A single glutamate, standing out from a helix, sits at the centre of this site on a DUF465 domain-containing protein from unclassified Deltaproteobacteria. The binder is a 123-residue nanobody that wraps one of its loops around that side chain. All structures and binding effects here are computed, and none has been measured.

Target sequence: MEQRDLELIEKYGKDDLKLRKLYDEHLDLERQLESYFEKSYLTPQDQLERARLKKMKLKGRDEIEIILSKYRKVEGCRSITPAKQNDRL

Starting nanobody: QVQLVESGGGLVQAGGSLRLSCAASGASIGIYTMTWFRQAPGKEREFVAAVSFGGSDITYLPSVKGRFTISRDNAKNTVYLQMSSLKPEDTAVYYCGGSRGFLSDSASGYDYWGQGTQVTVSS

Modelled complex:
């Protein structure tokens, strides 16, 4: 994740409980996946579970991105909107 | 995979100052919530200060607010605790901790810890 994404998660995640939960789950999935990196041998069941966790992580990142894109629009709208709307008439 | 090493502890007179350093390796601390905790003999680890992963949330234990300052230098991959107006009750082993999660005042909220540095404040 880029620095700007982390800044948005920090800013809005204090009050947006869905964003906060998705971020916390993302970190938990990363911790679980890291435990498989530390193993010298992965059983077939370990490989299946790792694949499942990777899929869940990708889905969670997509959900976070949807939420962040909405916050990026709110931030940009505050900086642009008053000047453009005044020119309409 | 993140390693944290504290330094800068020592013996100091009451009213004195120390700066603790926490050097990180294995990852950039720029995406981490970084914290200082302390543990006096016979007590549990106590939250001292933290700076959040986004950099905008800085929180202190009320008894150290105004005397201690946490700061982060991402270029040196180092966190500092500037301590001033030190009191005998500040005597403890100071631990640097980190996580990628939201700021917490509980030790269980952090994934990585250093080995600690001793601070002793004499009267």
């Amino acid at each position: 994740m880029e620095q700007r994404d982390l800044e948005l998660i920090e800013k809005y995640g204090k009050d947006d409980l869905k964003l906060r939960k998705l971020y916390d789950e993302h970190l938990d999935l990363e911790r679980q996946l890291e435990s498989y990196f530390e193993k010298s041998y992965l059983t077939p069941q370990d490989q299946l579970e790792r694949a499942r966790l990777k899929k869940m992580k990708l889905k969670g990142r997509d959900e976070i991105e949807i939420i962040l894109s909405k916050y990026r629009k709110v931030e940009g709208c505050r900086s642009i909107t008053p000047a453009k709307q005044n020119d309409r008439l | 995979q993140v390693q944290l090493v504290e330094s800068g502890g020592g013996l100091v007179q009451a009213g004195g100052s120390l700066r603790l350093s926490c050097a990180a390796s294995g990852a950039s601390i720029g995406i981490y919530t970084m914290t200082w905790f302390r543990q006096a003999p016979g007590k549990e680890r106590e939250f001292v200060a933290a700076v959040s992963f986004g950099g905008s949330d800085i929180t202190y234990l009320p008894s150290v607010k105004g005397r201690f300052t946490i700061s982060r230098d991402n270029a040196k991959n180092t966190v500092y605790l500037q301590m001033s107006s030190l009191k005998p009750e500040d005597t403890a082993v100071y631990y640097c901790g980190g996580s990628r999660g939201f700021l917490s005042d509980s030790a269980s909220g952090y994934d990585y810890w250093g080995q600690g540095t001793q601070v002793t404040v004499s009267s």

Numbering runs sequentially along each chain, without an antibody scheme. The glutamate is target E10, hydrogen-bonded in CDR2 by the side chains of S52 and S56 and the backbone of G54 through D57. Binder I31, F53 and F102 cover a neighbouring patch that includes target L6, I9 and Y23. In CDR3, R100 and D111 form salt bridges with target E30 and R31, respectively. Every edit is made on the binder, in the running best, which at first is the starting design.

Round 1 is S52D+F53H+D111N. S52 hydrogen-bonds to target E10, F53 lies against target L6, I9, E10 and Y23, and D111 pairs with target R31. The combination seems to diminish predicted affinity sharply and is dropped. No reliable bound arrangement emerges. An acid beside E10, a more polar ring and a lost charge pair could each contribute.

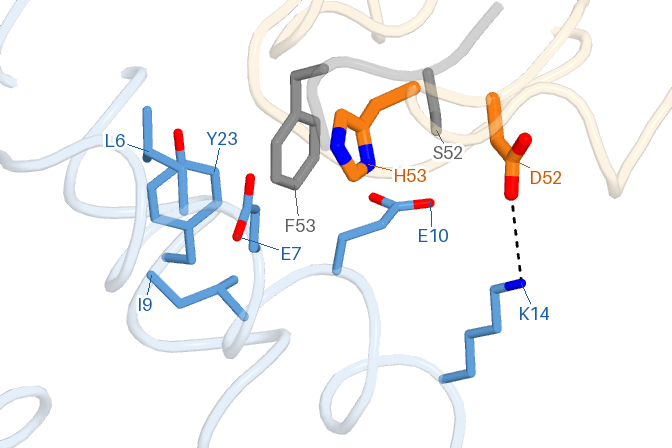
F53H and S52D near target L6, I9, E10 and Y23, with old side chains in gray, new ones in orange and target residues in blue. Dashes in these pictures mark polar contacts in a single prediction; a bond that most other predictions lack is treated as absent in the text.

Round 2 is Y112V, at a CDR3 position with no lasting contact with the target. Scoring places its predicted binding about level with the running best, and Y112 stays. Valine finds no steady partner either, which probably explains the indifference.

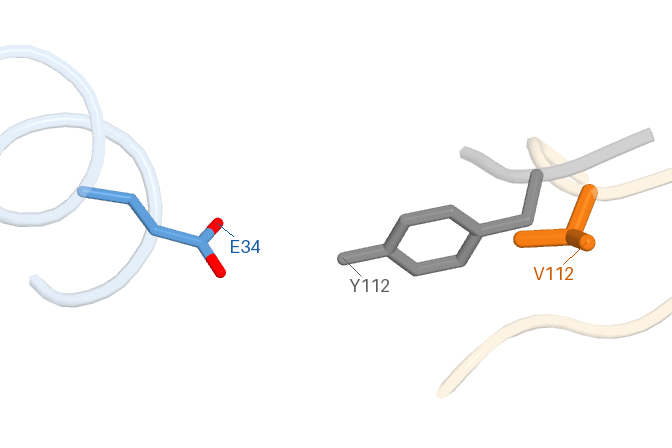
Y112V, shown with target E34.

Round 3 is G101R, in CDR3, where the glycine only grazes target Y23 and L27. The predicted outcome for engagement of the target is an improvement, and G101R enters the running best. The one feature noted for the arginine in this model is its closeness to target R31, a like charge, which does not explain the gain. Attraction to the nearby target acids D24 and D28 is a possibility.

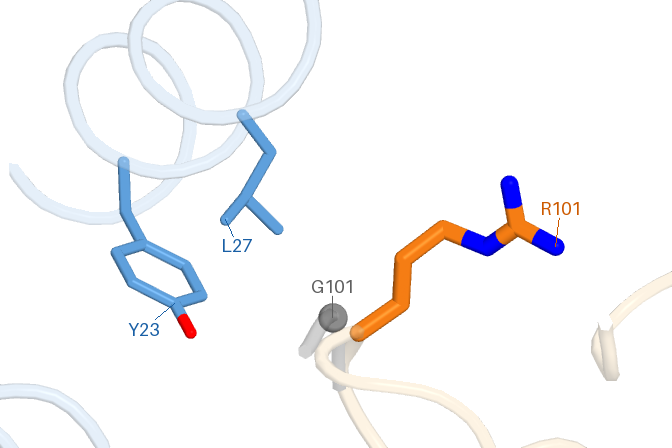
G101R beside target Y23 and L27.

For round 4, let's talk about F53Y. In the running best, this CDR2 phenylalanine rests on target L6, E10 and Y23. The edit badly hurts modelled binding, so F53 stays. Tyrosine keeps those contacts and adds a hydrogen bond to the backbone of E10, so the contacts alone do not account for the loss. Perhaps taking the hydroxyl out of water costs more than the bond returns.

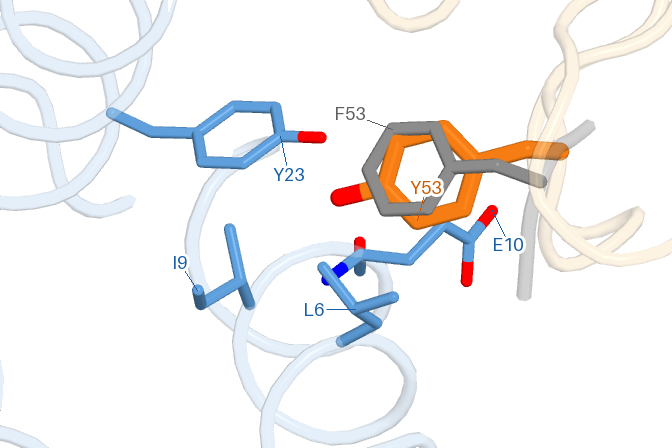
F53Y among target L6, I9, E10 and Y23.

Round 5 is F102Y. This CDR3 ring nestles among target I9, E10, G13, R20 and Y23. The edit seems to diminish predicted affinity greatly and is set aside. The variant cannot be placed on the target with confidence. Target G13, having no side chain, plausibly leaves a hollow that fits phenylalanine but cannot accommodate an extra hydroxyl.

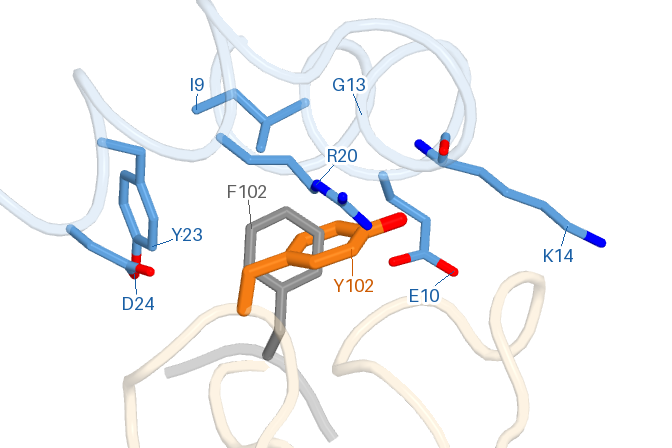
F102Y with target I9, E10, G13, R20 and Y23 around it.

Round 6 is I31M+F53A+F102S. I31, in CDR1, touches target L6, while the two rings together cover target L6, I9, E10, G13, R20 and Y23. Scoring puts the trio far below the running best in predicted binding, and none of it is kept. There is no dependable pose to inspect. Stripping away both rings probably removes much of the nonpolar interface, though the share of each edit is unknown.

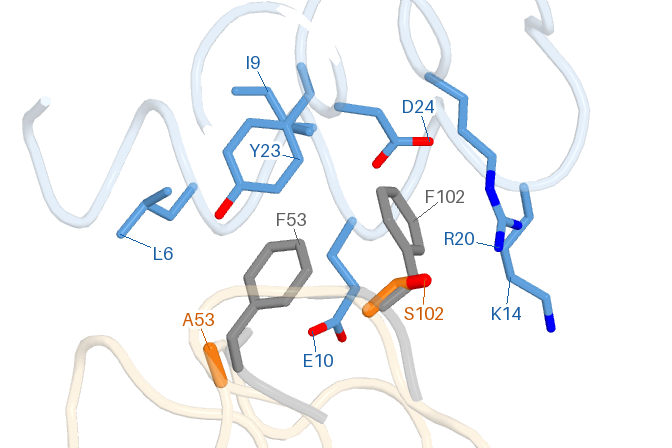
F102S and F53A, laid onto the earlier design's pose, near target L6, I9, R20 and Y23.

Round 7 is F102E, replacing the ring that sits between target I9, G13, R20 and Y23 and touches E10. The computed outcome is a large loss, and F102 stays. The model settles on no clear binding mode. Although glutamate could in principle pair with target R20, it would likely bury a charge against nonpolar surface, close to the acidic E10.

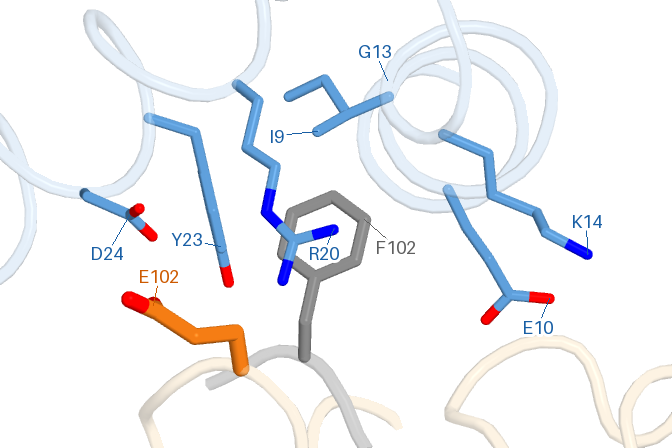
F102E, overlaid on the earlier design's pose, with target I9, E10, G13, R20 and Y23.

Round 8 brings us to G30E+S52R+F102L. The backbone of G30, in CDR1, hydrogen-bonds to target Q3, S52 bonds to and leans on target E10, and F102 occupies its hollow by target G13. The set severely hurts predicted binding and is discarded. Its placement is too uncertain to read contacts from. Arginine may crowd the loop around E10, and leucine may be a poor substitute for a flat ring, but the effects cannot be separated.

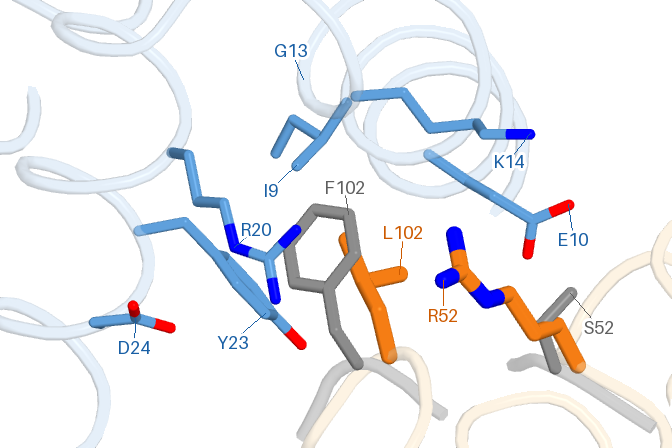
F102L and S52R, placed on the earlier design's pose, near target E10, G13, K14 and Y23.

Round 9 is F53I, at the ring lying on target L6, E10 and Y23. It seems to diminish expected affinity steeply, and the running best is unchanged. No trustworthy complex results. Since isoleucine is also hydrophobic, and tyrosine also aromatic, the position appears to need both the flat shape and the nonpolar tip of phenylalanine.

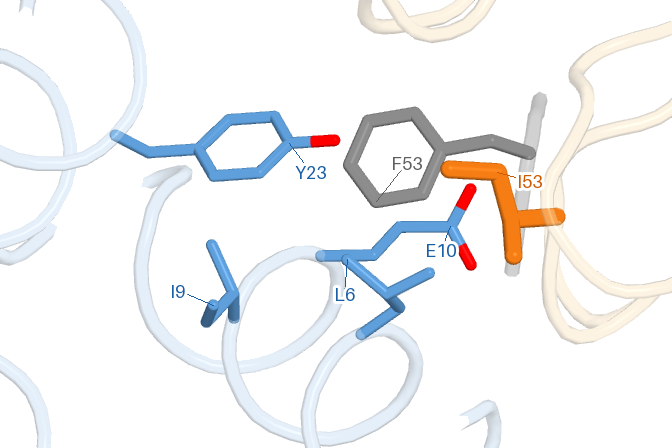
F53I facing target L6, I9, E10 and Y23.

Round 10 is G54N, in CDR2, where the glycine backbone hydrogen-bonds to target E10. Scoring places its modelled binding far below the running best, so it is not adopted. With no convincing pose, there are no contacts to explain why. One guess is that a short polar side chain competes for the loop's own backbone groups and disturbs their hold on E10.

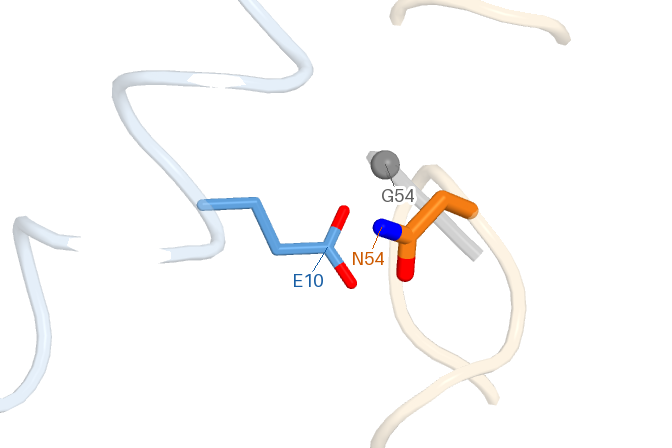
G54N next to target E10.

Round 11 is L103I, at a CDR3 leucine that makes no consistent contact with the target. The outcome for predicted engagement is an improvement, and L103I joins G101R in the running best. Isoleucine just brushes target R20, which is little to explain a gain. Its branching near the backbone may help steady the adjacent binder F102.

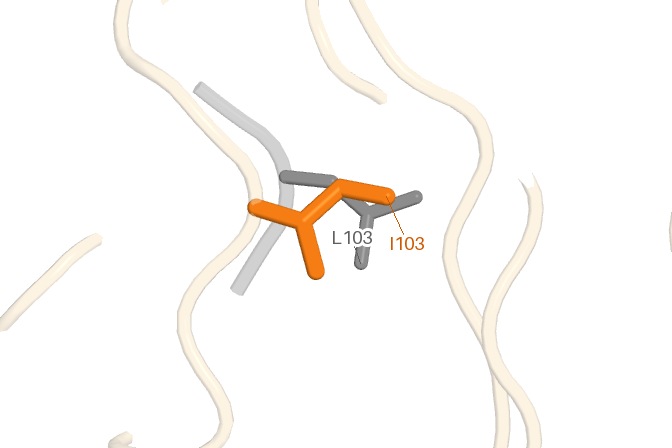
L103I, with no target residue near enough to draw.

In round 12, consider R100Y. This CDR3 arginine hydrogen-bonds through its backbone to target Y23, lies along target L27 and forms a salt bridge with target E30. The edit hurts computed binding heavily, and R100 stays. The variant has no well-defined position on the target. The charge pair is necessarily gone, but the trouble may instead be a broad, rigid ring where a slender chain lay.

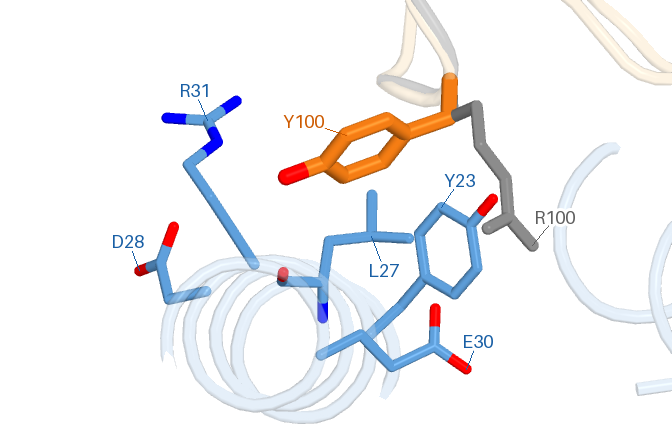
R100Y, superimposed on the earlier design's pose, with target Y23, L27, E30 and R31.

Round 13 is Y32F, at a CDR1 tyrosine without a steady partner on the target. It seems to leave predicted affinity about intact and is not carried forward. Phenylalanine is equally uninvolved, suggesting that this hydroxyl matters little to the interface.

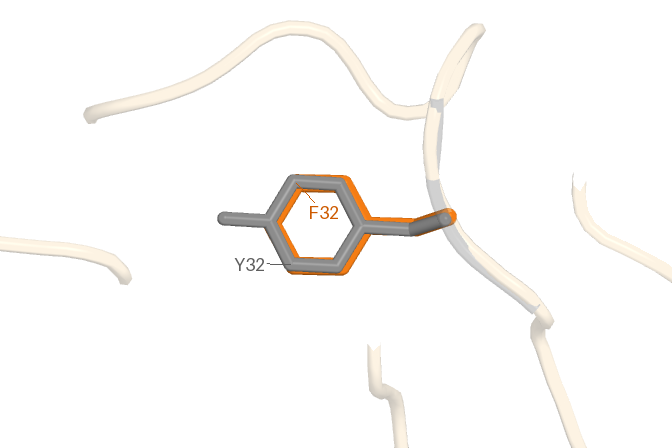
Y32F, with no target residue within drawing distance.

Round 14 is R101G. In the current running best, R101 forms salt bridges with target D24 and D28, hydrogen-bonds to the D24 backbone and rests on target L27, while still lying near target R31. Scoring puts the reversion far below the running best in expected binding, so R101 stays. Glycine manages only a glancing touch on target Y23 and L27. The arginine's pairing with the acids apparently outweighs any repulsion from R31.

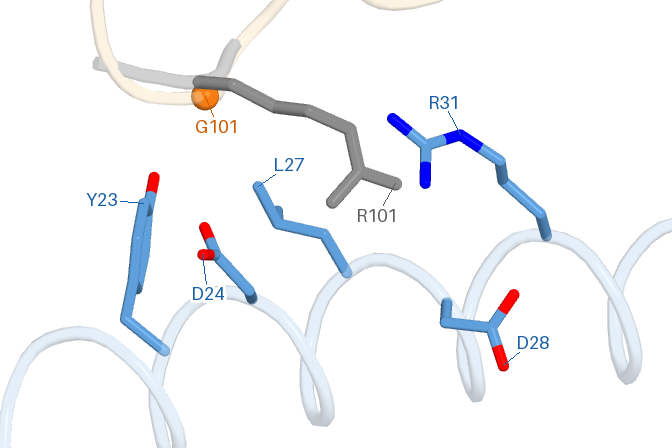
R101G opposite target D24, L27, D28 and R31.

Round 15 is S52N+R100Y+R101H. S52 holds target E10, R100 contacts target Y23, L27 and E30, and R101 reaches target D24, L27 and D28. The predicted outcome is a large loss, and the set is dropped. No credible pose is found. R100Y is already very damaging alone, so this says little about the other edits, although histidine, shorter and mostly neutral, is unlikely to reproduce the salt bridges of R101.

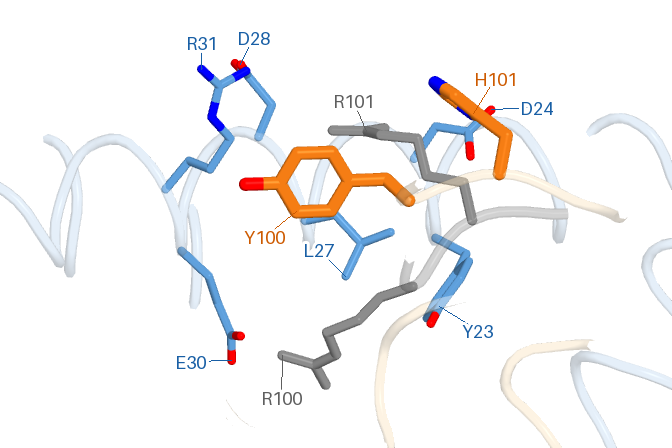
R101H and R100Y alongside target Y23, D24, L27, D28 and E30.

For round 16, let's talk about G30S. This CDR1 glycine now only skims target Q3. The edit makes no real difference to modelled binding, and G30 stays. Serine hydrogen-bonds to Q3 through its backbone, as glycine does in an earlier model, so the side chain probably adds little.

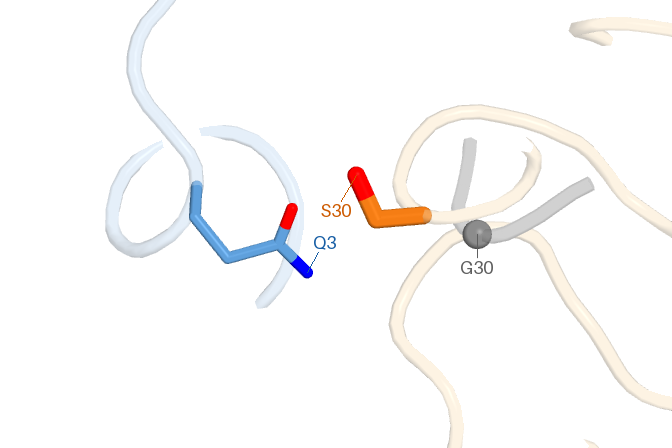
G30S close to target Q3.

Round 17 is G54R+D105T+D111E. G54 offers a backbone hydrogen bond to target E10, D105 in CDR3 has no stable contact, and D111 pairs with target R31. Together the edits seem to enhance predicted affinity, and all three enter the running best. R54 keeps the backbone bond, adds a salt bridge to target E7 and a hydrogen bond to target Q3, and stretches across Q3, L6, E7 and E10. E111 preserves the R31 pairing, and T105 stays uninvolved. Elsewhere, the backbone of binder F53 gains a bond to E10, and binder D57 settles against target K14. R54 is the likeliest contributor, with a reach and charge that asparagine lacks, but no variant isolates it.

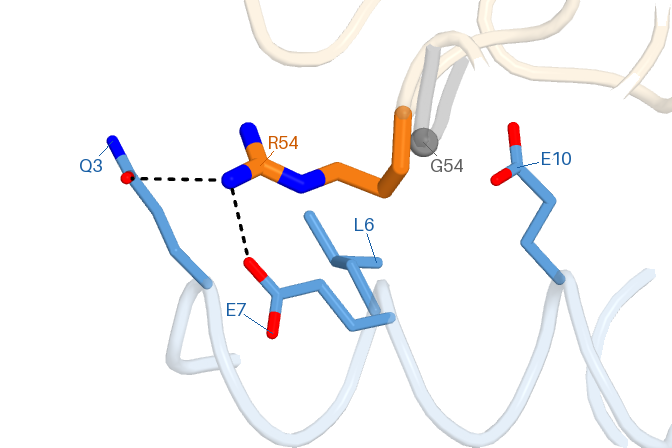
G54R with target Q3, L6, E7 and E10.

Round 18 is R101G on this new background, where R101 again engages target D24, D28 and L27 near R31. Scoring places its predicted binding below the running best, and R101 is retained. Glycine once more makes only faint contact with target Y23 and L27. The loss is plain but smaller than in round 14, perhaps because the added CDR2 contacts cushion it.

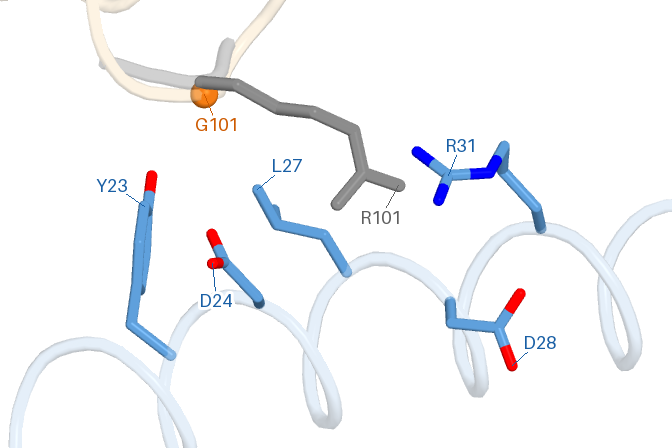
R101G near target Y23, D24, L27 and D28.

Round 19 is R100Q, at the arginine that meets target Y23, L27 and E30. The computed outcome for engagement is essentially no change, and R100 remains. Glutamine keeps the backbone bond to Y23 and the packing against L27 while giving up the E30 salt bridge. Read beside R100Y, this suggests that a slim, flexible side chain matters more here than charge.

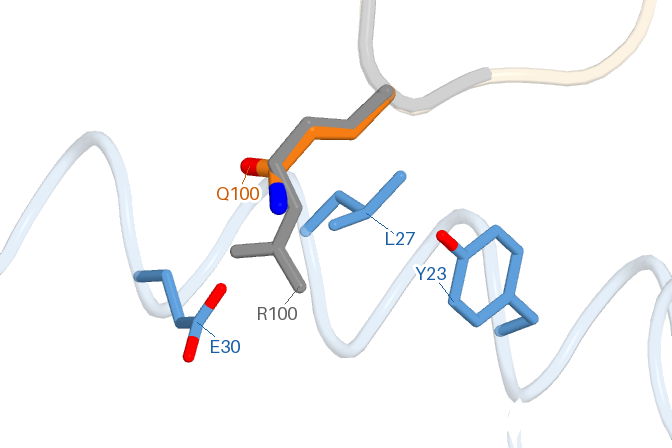
R100Q beside target Y23, L27 and E30.

The overall best is the design from round 17, carrying G54R+G101R+L103I+D105T+D111E. Its predicted binding is far better than that of the starting nanobody, and its interface is modelled with confidence.

Final nanobody: QVQLVESGGGLVQAGGSLRLSCAASGASIGIYTMTWFRQAPGKEREFVAAVSFRGSDITYLPSVKGRFTISRDNAKNTVYLQMSSLKPEDTAVYYCGGSRRFISTSASGYEYWGQGTQVTVSS

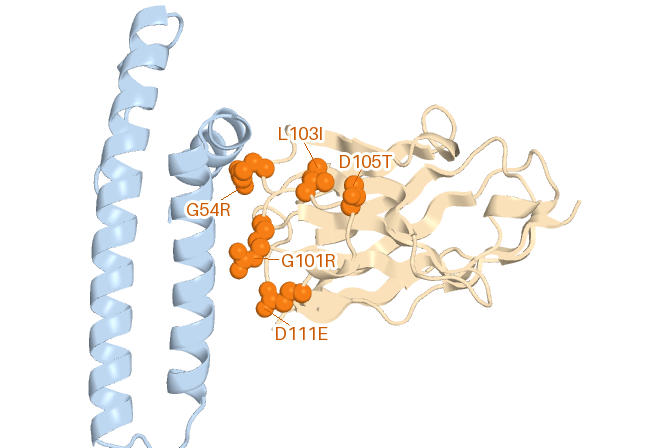
The whole final complex, with the target in pale blue, the binder in pale orange and the side chains that differ from the start as orange spheres.

The predictions favor a binder built on two phenylalanines: F53 against target L6, E10 and Y23, and F102 among target I9, G13, R20 and Y23. They also favor a CDR2 loop that surrounds target E10 with hydrogen bonds, from the small side chains of S52 and S56 and the backbone of residues 53 to 56. Around this core, long positive side chains suit the target's acids, with R101 reaching D24 and D28 and, on less direct evidence, R54 reaching E7. Binder position 100 does equally well with arginine or glutamine along target L27, and position 103 prefers isoleucine to leucine. Either acid at 111 pairs with target R31, while the single edits at 30, 32 and 112 make little difference.

The predictions argue against replacing either phenylalanine, even with tyrosine, and against asparagine at 54, tyrosine at 100 or glycine at 101. Changes to S52 appear only alongside other edits in variants that fare badly, so keeping the serine is a cautious choice that remains untested on its own.